Target, an Fe-containing alcohol dehydrogenase-like C-terminal domain-containing protein from Actinomycetes (possibly one domain of it): MRIYSYHKICHVLGGRYDLPHAPTHAVVLPYVLALNAPGAPLAERRIAAALDYPSALEGLQALRAELDAPRALRDYGFDEARIPDAVQAILTEVPDSNPVPVTADNLDRLLRQAWERRIGRTGRVRHRGR

Starting design, a 69-residue minibinder: MDFEKIFERLVEAAPIPSEELDEAVRAFEAAKESEDSAEFSLFFQSILAVIINKLLEEEEEEEEEEEEQ

The site is largely helical and nonpolar. The binder's first helix lies against target I47, A50 and L63, while its third runs from target L67 past L29 and L33 to the loop at A40. All structures and effects described here are model predictions, untested by experiment. Mutations always refer to the binder, and each variant is compared with the baseline, the best design so far.

With S41M+L56M+E60L present, the binder's predicted hold on the target stays about the same. M41 loses a hydrogen bond to the backbone of target L67, M56 shifts from target I3 toward N36, A37 and A40, and L60 adds packing around target G39. These changes may offset one another.

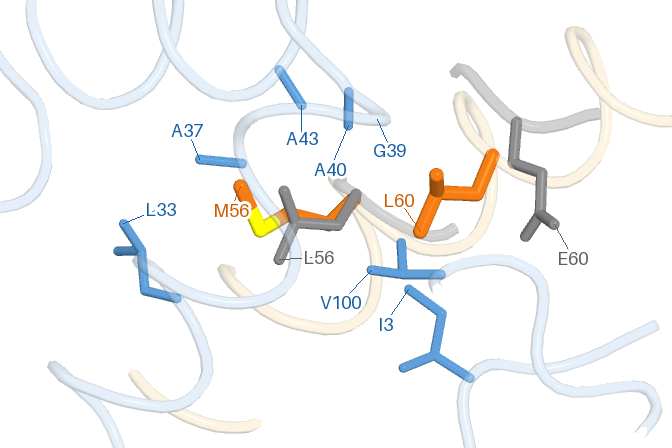
L56M and E60L near target I3, L33 and A40, with old side chains gray, new ones orange and target residues blue. Here and below, any dashes link polar atoms that lie close in one sampled model; the text follows the consensus of the predictions, so the two can differ.

The F44E+Q45E+L55M variant's affinity is estimated to be far below the baseline's, and no reliable pose emerges. Binder F44 and Q45 originally cover target L67, A26 and A69, a nonpolar patch where carboxylates are probably costly to bury.

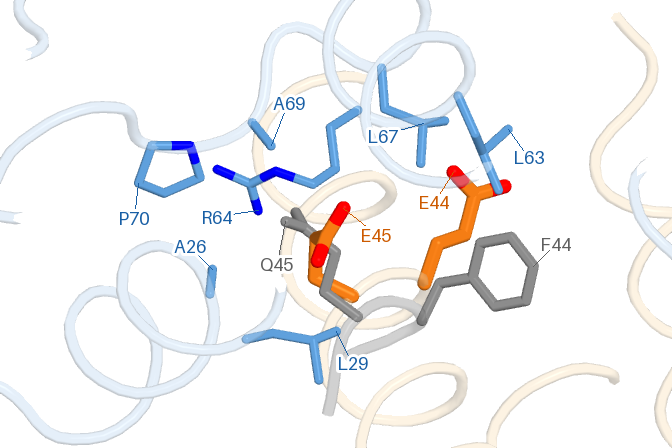
Q45E and F44E near target A26, L67 and A69.

The predicted outcome of F3Y+E20D for target engagement is essentially no change. Tyrosine keeps phenylalanine's ring and its packing on target L63, E66 and L67, while binder position 20 stays off the interface.

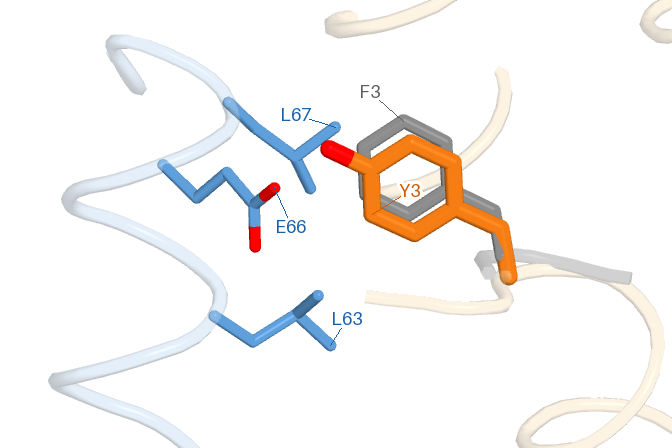
F3Y beside target L63, E66 and L67.

P15W+S41L+E59F makes the modelled binder stick less tightly. Binder E59 hydrogen-bonds to the backbone of target L42 and A43, which phenylalanine cannot do. L41 also forfeits its bond to target L67, and W15 finds no lasting contact. Since S41M is tolerated, position 59 is the likelier cause.

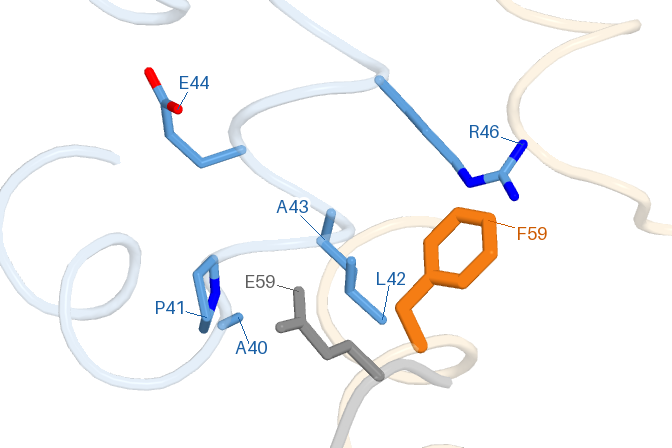
E59F near target L42, A43 and R46.

Checked in silico, E61K+E63Q looks like a wash. Binder position 61 loses a marginal contact with target M1, and Q63 only grazes target G39, so both sit at the fringe.

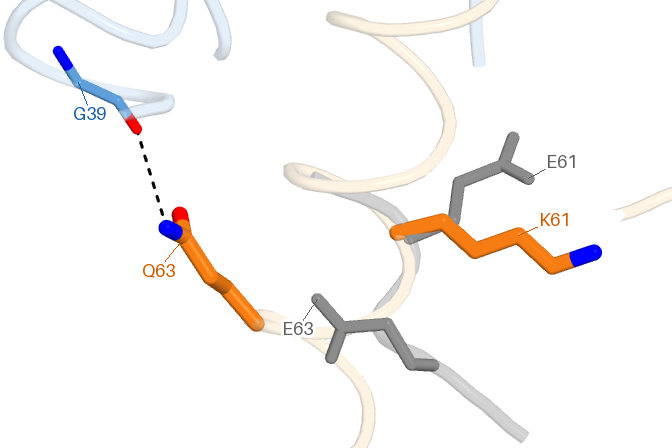
E63Q and E61K near target G39, with the old binder laid onto the new pose.

With L10R+L48F+V50I present, the predicted hold loosens sharply and the binder's placement becomes uncertain. Arginine puts a charge where leucine packs on target I47 and A50, and phenylalanine adds bulk against target L63. Either could be disruptive; binder V50 has no stable target contact to lose.

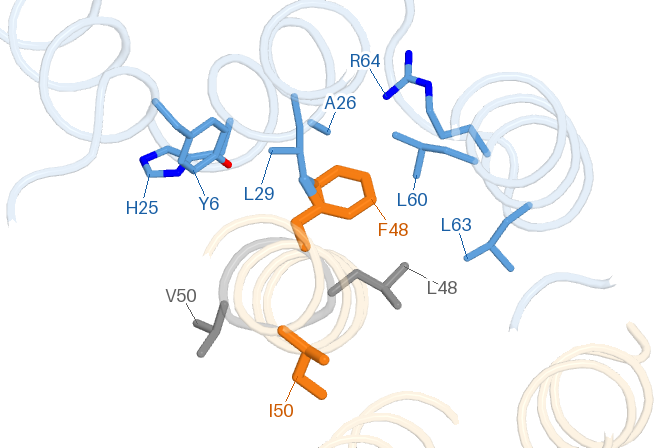
L48F and V50I near target L29, L60 and L63.

The N53M+L55V+E60I variant's affinity is estimated to exceed the baseline's. Where asparagine meets only target Y6, the longer, nonpolar M53 also reaches target I3 and V32. V55 adds target A43 to its contact with I47, I60 stays on target P99, and binder E57 gains a hydrogen bond to the backbone of target I3. Fuller nonpolar coverage plausibly explains the gain, and all three mutations enter the baseline.

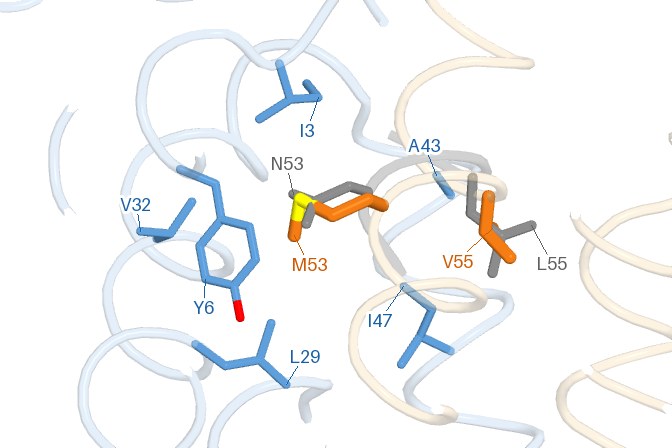
N53M and L55V among target I3, Y6, V32, A43 and I47.

The computed outcome of S41G+L56A is a large loss of engagement. Alanine cannot reach target L33 and I47 as leucine does, and neighboring binder M53 slips off target I3 and V32. Glycine gives up the hydrogen bond and most of the packing at target L67, and may also weaken the helix.

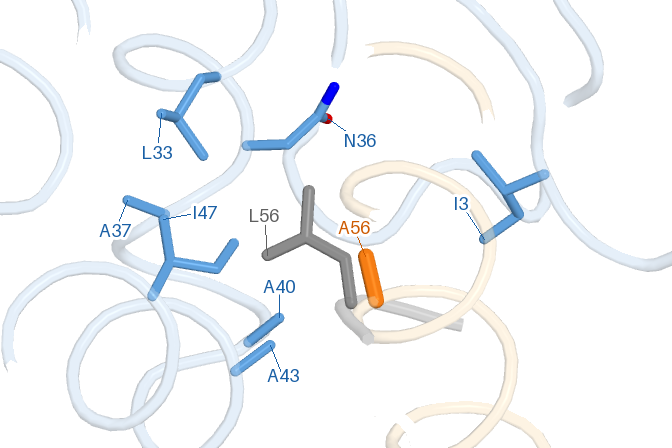
L56A near target L33, A43 and I47.

Q45M+E63R makes the binder stick more tightly in the model. In this baseline, Q45 packs only on target A69, whereas methionine spans target A26, R64, L67 and A69, suiting that mostly nonpolar patch. R63 turns a glancing contact with target G39 into a hydrogen bond to its backbone. Either may contribute, and both are carried forward.

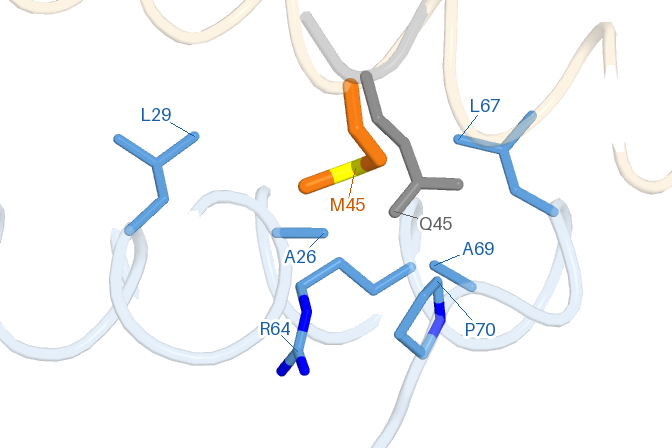
Q45M among target A26, R64, L67 and A69.

In silico, F3Y+E57Q+E58N looks about even with the baseline. Y3 again preserves the ring's contacts, Q57 sits more loosely against target M1 and I3 than glutamate does, and binder position 58 remains away from the target.

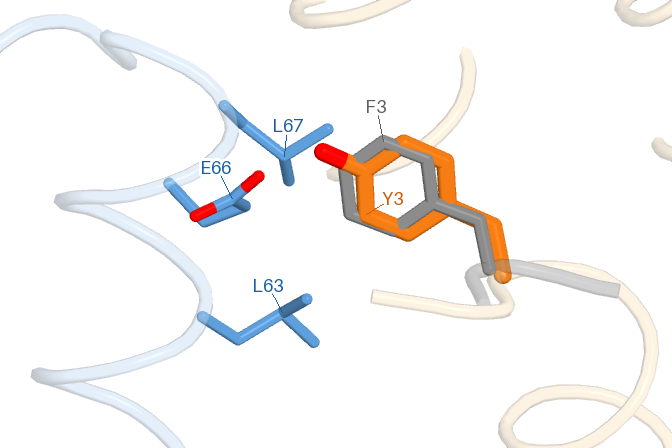
F3Y with target L63, E66 and L67.

With F3L+A13K+E59Q present, the hold is predicted to loosen greatly. Leucine only brushes target L63 and L67 and loses E66, all of which the aromatic ring covers. Q59 retains the hydrogen bonds to target L42 and A43, and K13 makes a backbone hydrogen bond to target R46. The missing ring is therefore the leading suspect.

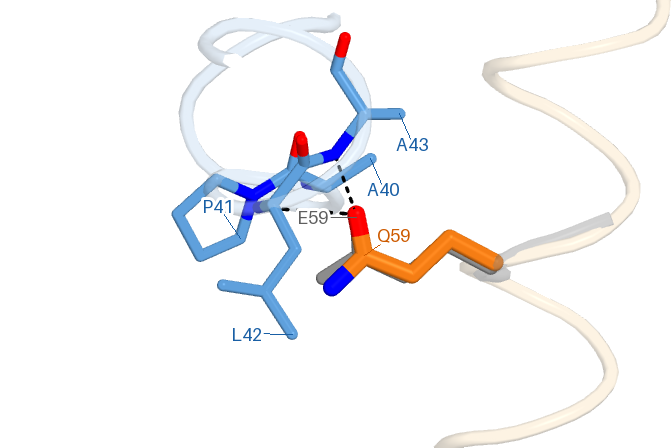
E59Q beside target A40, P41, L42 and A43.

The F3Y+F43R+E58N variant's affinity is estimated to be higher than the baseline's, and it becomes the new baseline. The contacts do not explain this: Y3 keeps the same partners, and neither R43 nor N58 steadily touches the target. The earlier, neutral F3Y+E57Q+E58N suggests that adding R43 or retaining E57 makes the difference.

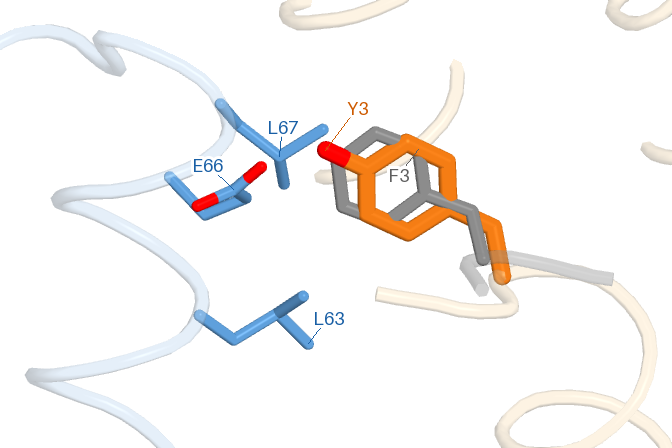
F3Y against target L63, E66 and L67.

For R9M+A13G+L48F, the predicted outcome is a large loss. M9 lacks arginine's hydrogen bond to the backbone of target A50, and G13 may destabilize the first helix. F48 extends from target L63 to L51 and L60, but binder Y3, I6 and F44 lose contacts around target L63, E66 and L67. The larger ring may be displacing its neighbors.

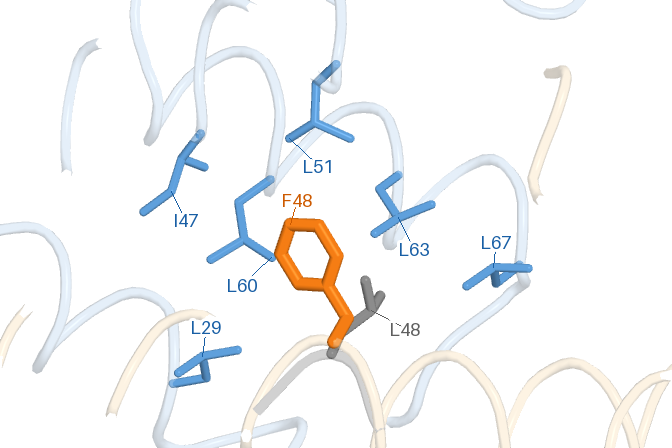
L48F among target L51, L60 and L63.

E20Y+M45Y+L48A makes the modelled binder stick far less tightly. Y45 extends beyond methionine's footprint to target L29, L60 and L63, but A48 scarcely reaches target L63, and binder M1 and Y3 lose it too. Y20 remains off the interface. Tyrosine apparently cannot make up for the missing leucine, and may itself crowd the site.

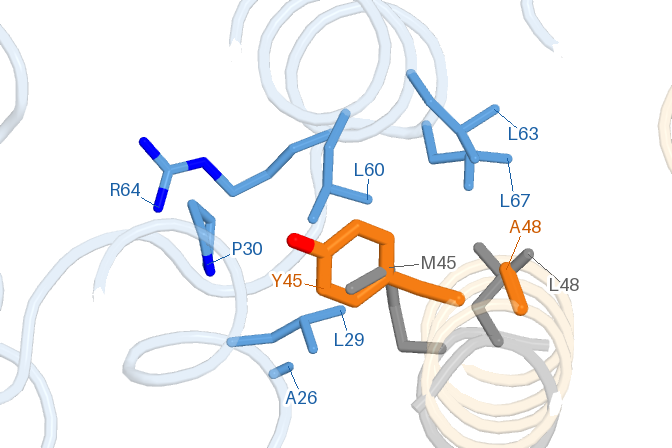
M45Y and L48A near target A26, L29, L60 and L63.

Checked computationally, L10M+L42A+E64V looks like a downgrade. M10 keeps target I47 and A50 and adds L51, while V64 merely skims target M1. Shortening binder L42 removes its packing on target A22 and P70, the most evident cost.

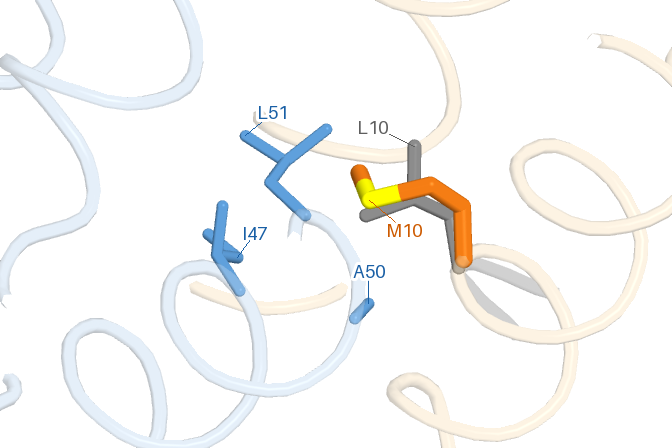
L10M beside target I47, A50 and L51.

With L10S+A49T+V55L present, the expected hold is much looser. The small, polar S10 abandons target I47 and nearly loses A50, and L55 sits less closely on target A43 and I47 than valine does. T49 keeps target Y6 and L29, although binder M45 loses target A26 and A69. Reduced cover over target I47 probably contributes.

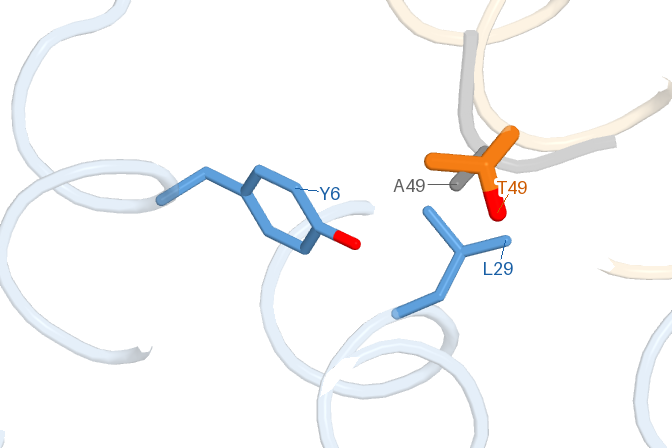
A49T beside target Y6 and L29.

The M1W+L56E variant's affinity is estimated to be far lower than the baseline's. W1 keeps methionine's contacts with target A62, L63 and E66 and adds Y53, though binder Y3 and I6 each lose a nearby partner. E56 leaves target L33 and places a charge among target I3, A40 and A43, a probable penalty on this nonpolar surface.

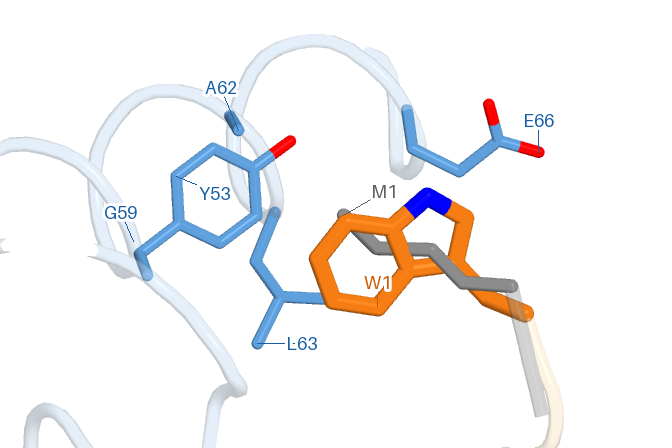
M1W near target Y53, A62, L63 and E66.

The best design carries F3Y+F43R+Q45M+N53M+L55V+E58N+E60I+E63R. It is predicted to bind far better than the starting design, with a confidently modelled interface.

Final design: MDYEKIFERLVEAAPIPSEELDEAVRAFEAAKESEDSAEFSLRFMSILAVIIMKVLENEIEEREEEEEQ

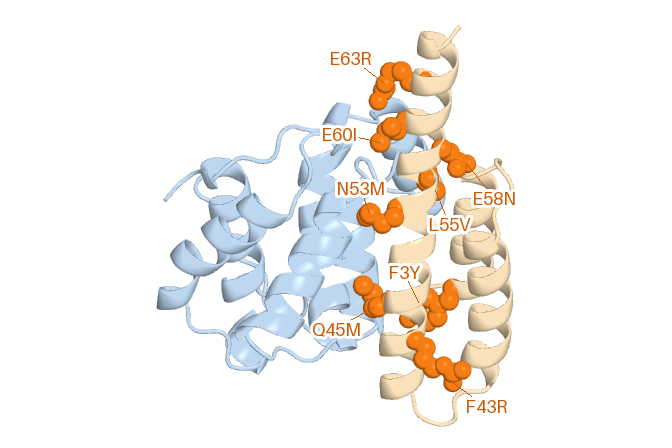
The final complex, with the target pale blue, the binder pale orange and side chains that differ from the start as orange spheres.

The predictions favor continuous nonpolar coverage by well-fitted side chains, although every variant combines mutations, so individual preferences remain inferences. Around target L63 and L67, they favor an aromatic ring at binder position 3, phenylalanine at 44, methionine at 45 and leucine at 48. Binder L42 covers target A22 and P70, while L10 and V55 cover target I47. Toward target I3, V32 and L33, the preferred residues are methionine at 53 and leucine or methionine at 56, with binder I60 on target P99 beyond them.

The favored polar contacts go to the target's backbone: binder R9 to A50, S41 to L67, E57 to I3, E59 to L42 and A43, and R63 to G39. Of these, the bond from S41 appears dispensable. The predictions argue against charges at binder positions 10, 44, 45 and 56, small side chains at 10, 42, 48 and 56, and loss of the ring at 3. Extra bulk is no reliable gain either, since variants with aromatic residues at 1, 45, 48 or 59 all fare worse, even where the new ring touches more of the target.